Engineer: The target is a histidine kinase: MSVEDHATLHPLSLGDDTTLGQYRVDLATDTWWWSAETYRLHGFEPGDVVPTTSLVLAHKHPDDRDRVRDVLERARRDGAPFSSLHRIMDARGRERVLVLVGQGRRDRATGQVVELLGYFVDVTRPVRTQAGLQAQRDIAAAADSRRPIEQAKGVVAAAFGVAPEQAFAVLKRVSNDRNVRLRDLARQVVEEGTRPDADRVDRVAALLS

The starting minibinder is: MLYSEEEVRELMREIVRKLGAGAVVRNPEMQVNVINAIAPYYAPLTPEERRRVEELAREALEEAKEEYERRRR

Predicted complex (target, then binder):
Amino acid sequence: MSVEDHATLHPLSLGDDTTLGQYRVDLATDTWWWSAETYRLHGFEPGDVVPTTSLVLAHKHPDDRDRVRDVLERARRDGAPFSSLHRIMDARGRERVLVLVGQGRRDRATGQVVELLGYFVDVTRPVRTQAGLQAQRDIAAAADSRRPIEQAKGVVAAAFGVAPEQAFAVLKRVSNDRNVRLRDLARQVVEEGTRPDADRVDRVAALLS
Amino acid sequence: MLYSEEEVRELMREIVRKLGAGAVVRNPEMQVNVINAIAPYYAPLTPEERRRVEELAREALEEAKEEYERRRR
């Protein structure tokens, strides 16, 4: 709490402080300061990373990223208070829903916006009810999204001349040995094994070696 | 798309609670910005659905402000 700007955004009153993280960013250097809570909201401990705008945006869910970028770019230009509600993926792969709240601070001598400051507020719990409804709809769609593993079994079985049960065992072993999710490995196998060229068997064998 | 009107209200109430009702009441620009942040989260929405989500968020915000003011009296 070293230097606080009293222009528009004040320290938050006491709410659930364990789910609130502070930030400041120097716009000339793209140097972010994060409170310890902000690191933890992103799945880090202080010192694990050096936060930059690129890192902040990389944590945004891909479908929300451009909208958040636009909010930050507008704030950089006019310094006006802003908010964005959006999803992030933390460093451990967990989805959180955050409110980004902030404003700009102007240099008194030049009038230019030189800093953004504010808070990340975790609101994942209220949004989980919406995620439950979406999950029910996604379950109906997921039957088709689970097919990469079945398709990969077929590809491997055909490529190596083995029974599908044996092909599955290969996929599981490679998945475990490389610490790669089975679905992700399967997707790669299907991609390599369904390309129409003469070397596909060799590529699938190389992928699984 | 599908959204629950009560869930939109609960979301706005939680945002106000975590930011602090007093801080929100004293900051009209924050109120507008938070309301305007809700509908994009649920996108894509038809124009009618967007208006409804924004209306629900505004109503929930106003209810939270009234509750805060009552508790202070």
């Amino acid at each position: 709490m070293s230097v606080e700007d009293h222009a528009t955004l004040h320290p938050l009153s006491l709410g659930d402080d364990t789910t609130l993280g502070q930030y400041r960013v120097d716009l000339a250097t793209d140097t972010w300061w994060w409170s310890a809570e902000t690191y933890r909201l992103h799945g880090f401990e202080p010192g694990d990373v050096v936060p930059t705008t690129s890192l902040v945006l990389a944590h945004k869910h891909p479908d929300d990223r451009d909208r958040v970028r636009d909010v930050l770019e507008r704030a950089r230009r006019d310094g006006a208070p802003f908010s964005s509600l959006h999803r992030i993926m933390d460093a451990r792969g967990r989805e959180r829903v955050l409110v980004l709240v902030g404003q700009g601070r102007r240099d008194r001598a030049t009038g230019q916006v030189v800093e953004l400051l504010g808070y990340f507020v975790d609101v994942t719990r209220p949004v989980r009810t919406q995620a439950g409804l979406q999950a029910q709809r996604d379950i109906a769609a997921a039957a088709d999204s689970r097919r990469p593993i079945e398709q990969a079994k077929g590809v491997v079985a055909a490529a190596f001349g083995v029974a599908p049960e044996q092909a599955f065992a290969v996929l599981k072993r490679v998945s475990n040995d490389r610490n790669v999710r089975l679905r992700d490995l399967a997707r790669q196998v299907v991609e390599e094994g369904t390309r129409p060229d003469a070397d596909r068997v060799d590529r699938v064998a190389a992928l699984l070696s | 798309m599908l959204y629950s009107e009560e869930e939109v209200r609960e979301l706005m109430r939680e945002i106000v609670r975590k930011l602090g009702a007093g801080a929100v009441v004293r900051n009209p620009e924050m109120q507008v910005n938070v309301i305007n942040a809700i509908a994009p989260y649920y996108a894509p929405l038809t124009p009618e659905e967007r208006r409804r989500v924004e209306e629900l968020a505004r109503e929930a915000l106003e209810e939270a402000k009234e509750e805060y003011e009552r508790r202070r009296r």

Analyst: Every structure and outcome here is predicted, with no measured affinity behind it.

Engineer: Round 1 mutates the binder with G22->E + V34->L + P40->D. G22 has no stable contact, while in helix 3, V34 grazes target S83 and P40 meets target R67. Is predicted binding gained or reduced?

Analyst: Gained, by a lot, and this becomes the parent. L34 also brushes target V99 and E22 stays free, though binder Y41 loses target V127. D40 plausibly complements the positive charge of R67, but no mutation is isolated.

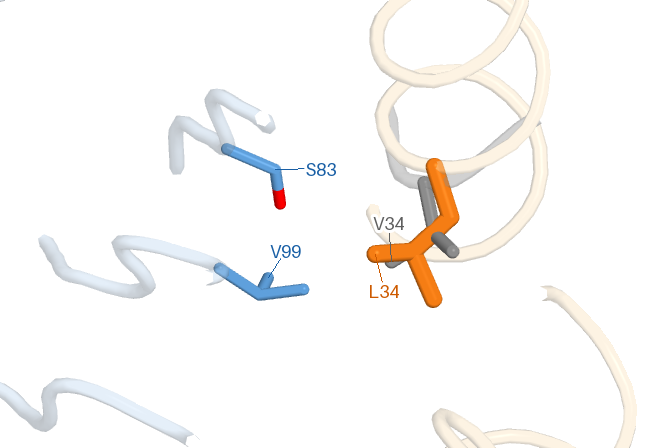
V34->L beside target S83 and V99, with the old side chain gray, the new one orange and target residues blue. Each close-up shows one of several predicted models, with close polar atoms joined by dashes; the discussion ignores those that don't recur across predictions.

Engineer: In what direction, if any, would A23->T + I38->V + Y41->L move binding? A23 is free, I38 rests on target L85, and Y41 covers target L85, H86, R87 and V97.

Analyst: Sharply downward in the prediction, with no reliable placement. Shrinking two helix 3 side chains probably leaves those target strands poorly covered.

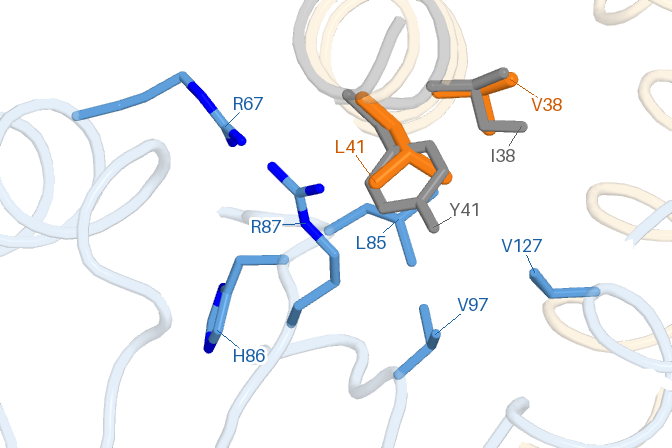
Y41->L and I38->V, overlaid on the parent's pose, near target L85, H86, R87 and V97.

Engineer: R17 grazes target G15, A37 lies against target S83 and S84, and Y41 covers its strand patch. True or false: R17->N + A37->L + Y41->N binds less tightly than the parent.

Analyst: True, far less tightly as modelled, and its position is uncertain. I suspect small, polar asparagine cannot replace the broad tyrosine ring.

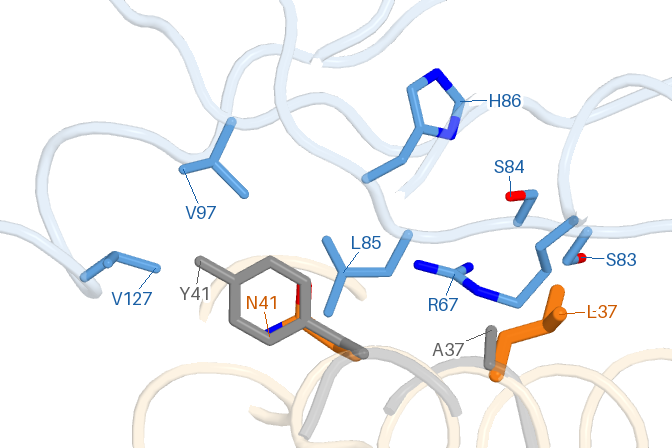
Y41->N and A37->L, overlaid on the parent's pose, near target S83, S84, L85 and V97.

Engineer: Does E7->R + K18->D + L34->K weaken or strengthen association? E7 touches target Q130, and L34 brushes target S83 and V99. K18 meets target T18 and V121 and hydrogen-bonds to the target's D122 backbone.

Analyst: It weakens predicted association greatly, leaving no dependable pose. Aspartate cannot donate lysine's hydrogen bond, and a charge at 34 may suit the nearby valine poorly.

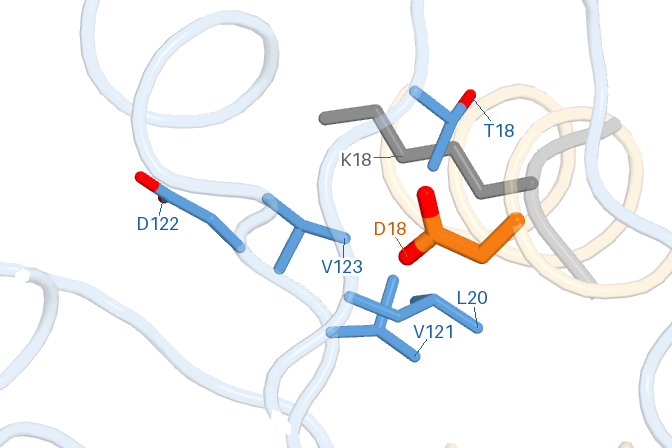
K18->D, overlaid on the parent's pose, near target T18, V121 and D122.

Engineer: Is binding gained or reduced with R17->E + E29->R + N33->Y? R17 skims target G15, E29 rests on target P81, and N33 hydrogen-bonds to that proline's backbone.

Analyst: Heavily reduced, by prediction. E17 and R29 hold no contact, and Y33 leans on P81 without the bond. These losses may add up.

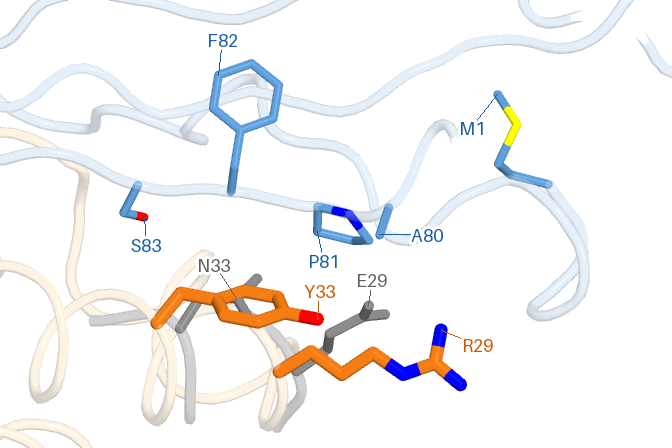
N33->Y and E29->R near target P81, F82 and S83.

Engineer: Which way, if any, would M30->Q + A37->L + D40->N move binding? In helix 3, M30 grazes target V101, A37 meets target S83 and S84, and D40 meets target R67.

Analyst: Far downward, as computed, with no trustworthy pose. Removing the charge beside R67 and adding polarity beside V101 are both plausible costs.

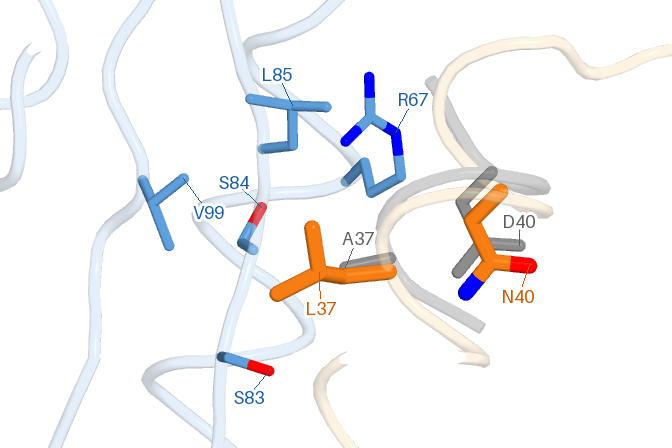
A37->L and D40->N near target R67, S83 and S84.

Engineer: E7 touches target Q130, N33 bonds to target P81, and Y41 spans target L85 to R87 and V97. True or false: E7->L + N33->H + Y41->A binds less tightly.

Analyst: True, by a wide predicted margin, and it cannot be placed reliably. Deleting the ring at 41 is the likeliest cause, though the other mutations may contribute.

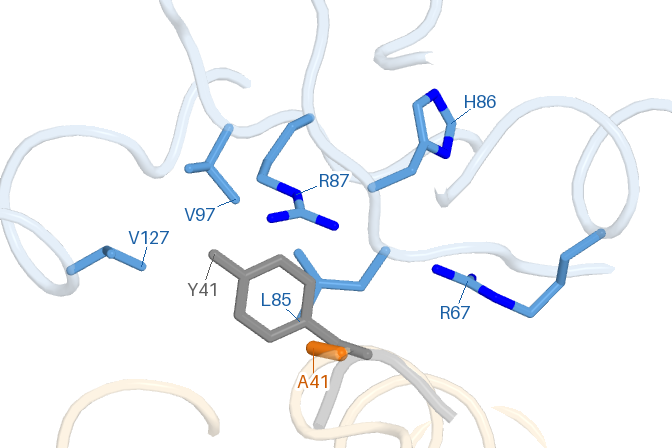
Y41->A, overlaid on the parent's pose, near target L85, H86, R87 and V97.

Engineer: Does E6->F + A37->L + D40->E weaken or strengthen association? E6 is free, A37 sits on target S83 and S84, and D40 on target R67.

Analyst: Neither, as modelled, so the parent stays. The binder shifts: F6 brushes target R125, L37 adds target L85, and E40 only grazes R67. Helix 1 trades some contacts for others, so gains may offset losses. Leucine at 37 can evidently be accommodated.

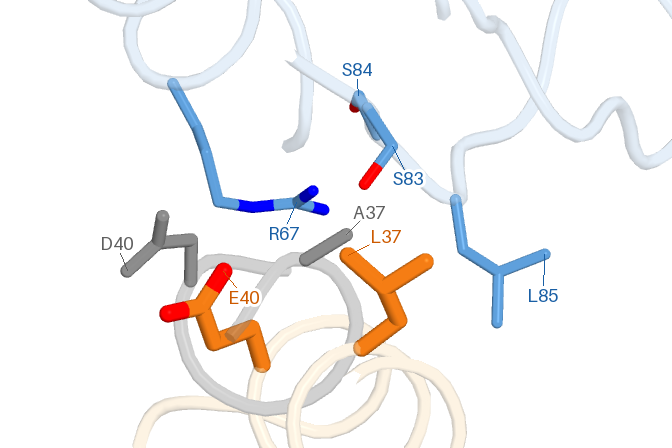
A37->L and D40->E near target R67, S83, S84 and L85.

Engineer: Is binding gained or reduced with E7->D + E10->R + Y41->L? E7 meets target Q130, E10 skims target P126, and Y41 covers the patch around target H86.

Analyst: Greatly reduced in the prediction, without a credible pose. Leucine is hydrophobic, but seemingly lacks the reach and flat face of tyrosine.

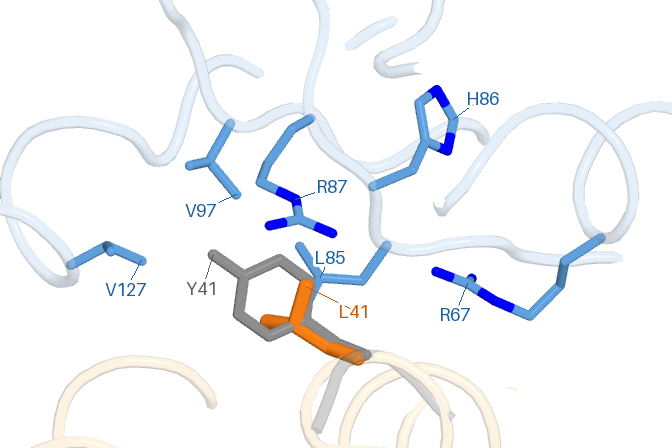
Y41->L, overlaid on the parent's pose, near target L85, H86, R87 and V97.

Engineer: In what direction, if any, would A23->F + R26->Q + N36->K move binding? None of the old residues holds a target contact.

Analyst: Predicted binding stays about level, and the parent is kept. From helix 2, F23 reaches target Y119, while Q26 and K36 stay free. The binder sits differently, which may cancel any benefit from pairing the rings.

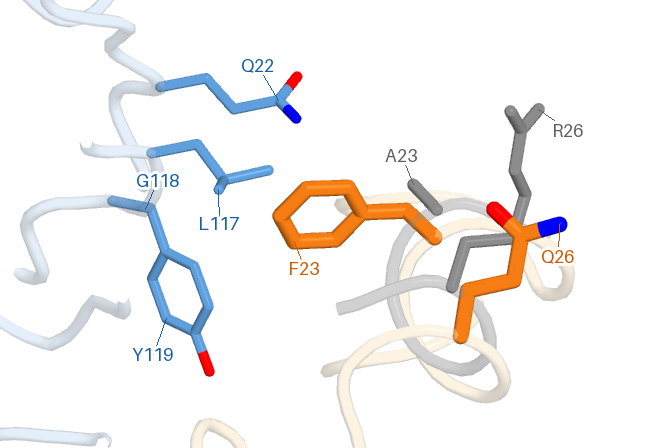
A23->F and R26->Q near target L117 and Y119, with the parent overlaid on the new pose.

Engineer: E6 and loop residue G20 are free, and M30 grazes target V101. True or false: E6->S + G20->T + M30->Y binds less tightly.

Analyst: False; computed binding is roughly equal, so the parent stands. In a shifted pose, T20 meets target H10 and P11, while Y30 meets target P81 and hydrogen-bonds to the target's G102 backbone. S6 stays free. Added contacts need not bring a gain.

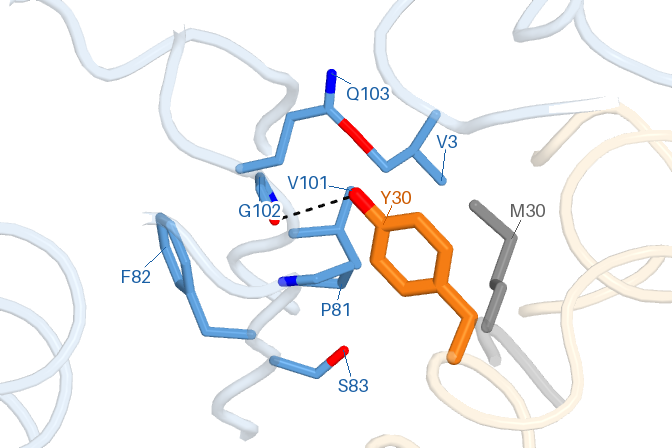
M30->Y near target P81, V101 and G102.

Engineer: Does L2->P + E6->Q + E67->Y weaken or strengthen association? These sit in the binder's opening loop, helix 1 and helix 4, without stable target contacts.

Analyst: It strengthens predicted association and becomes the parent. The new residues also stay free. Binder E7 picks up target V127, but the contacts do not really explain the gain.

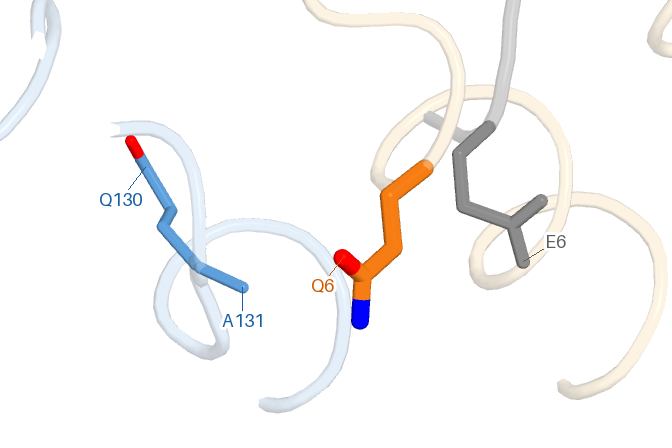
E6->Q near target Q130 and A131.

Engineer: Is binding gained or reduced with M1->L + E14->H + D40->H? In this parent, M1 brushes target R87, E14 lies on target V123 and P126, and D40 grazes target R67.

Analyst: Much reduced, as modelled. L1 is free. H14 keeps its partners and bonds to the target's D122 backbone, but binder K18 loses that bond and E7 loses target V127. H40 meets R67 without a negative charge. Losing the lysine bond or the acid could be responsible.

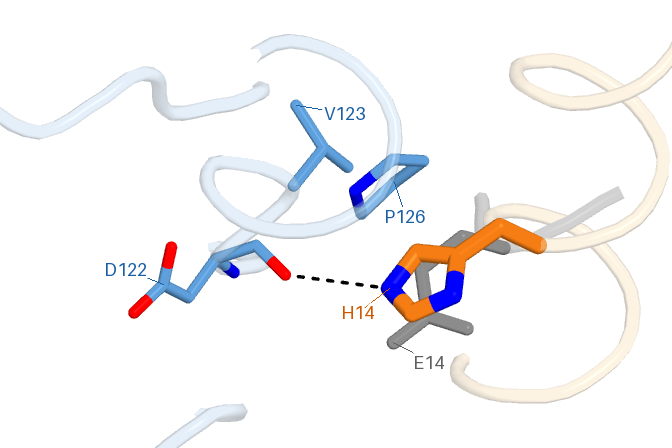
E14->H near target D122, V123 and P126.

Engineer: Which way, if any, would E10->W + A23->F + N33->G move binding? E10 skims target P126, A23 is free, and N33 bonds to the target's P81 backbone.

Analyst: Upward in the prediction, giving a new parent. W10 covers target V123, R125 and P126, F23 meets target Y119, and G33 grazes target S83. The pose shifts, separating binder E7 from target V127 and E14 from target P126. The new aromatic packing probably outweighs those losses and the missing hydrogen bond.

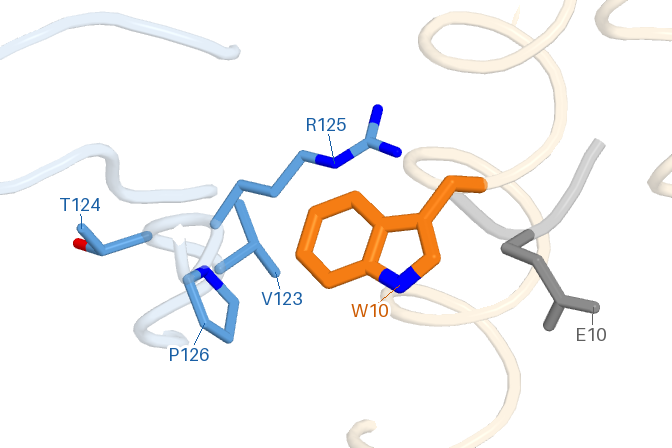
E10->W near target V123, R125 and P126.

Engineer: M30 now rests on target V101, I38 on target L85, and D40 on target R67. True or false: M30->Q + I38->M + D40->A binds less tightly.

Analyst: True, with a large predicted loss. In a different pose, Q30 meets target V101 and G102, M38 moves to target L14 and V123, and A40 has no partner. Helix 3 may have lost its footing on L85 and R67.

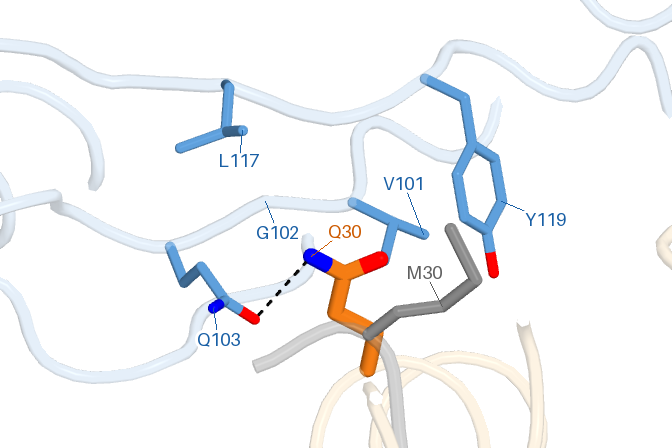
M30->Q near target V101 and G102, with the parent overlaid on the new pose.

Engineer: Which design ranks best overall?

Analyst: The one carrying the mutations of rounds 1, 12 and 14, predicted to bind far better than the start, with a confident interface: MPYSEQEVRWLMREIVRKLGAEFVVRNPEMQVGLINAIADYYAPLTPEERRRVEELAREALEEAKEYYERRRR

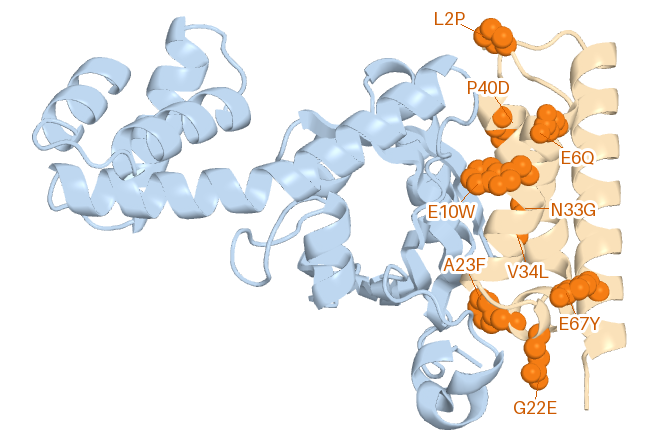
The final complex, with the target pale blue, the binder pale orange and side chains differing from the start as orange spheres.

Engineer: What does this target want from a binder?

Analyst: The predictions favor hydrophobic cover for target strand residues L85, V99, V101 and V121, supplied by binder L11, I15, L19, M30 and I38. They favor tyrosine at 41 over target L85 to R87 and V97, an acid at 40 beside target R67, and lysine at 18 bonding to the target's D122 backbone. Aromatics at 10 and 23 extend the interface to the target's V123 to P126 loop and Y119, while binder E29 and A37 rest on target P81 and S83.

They argue against shrinking Y41, neutralizing D40 or disrupting the K18 bond. Because the mutations come in groups, each single-position preference remains an inference.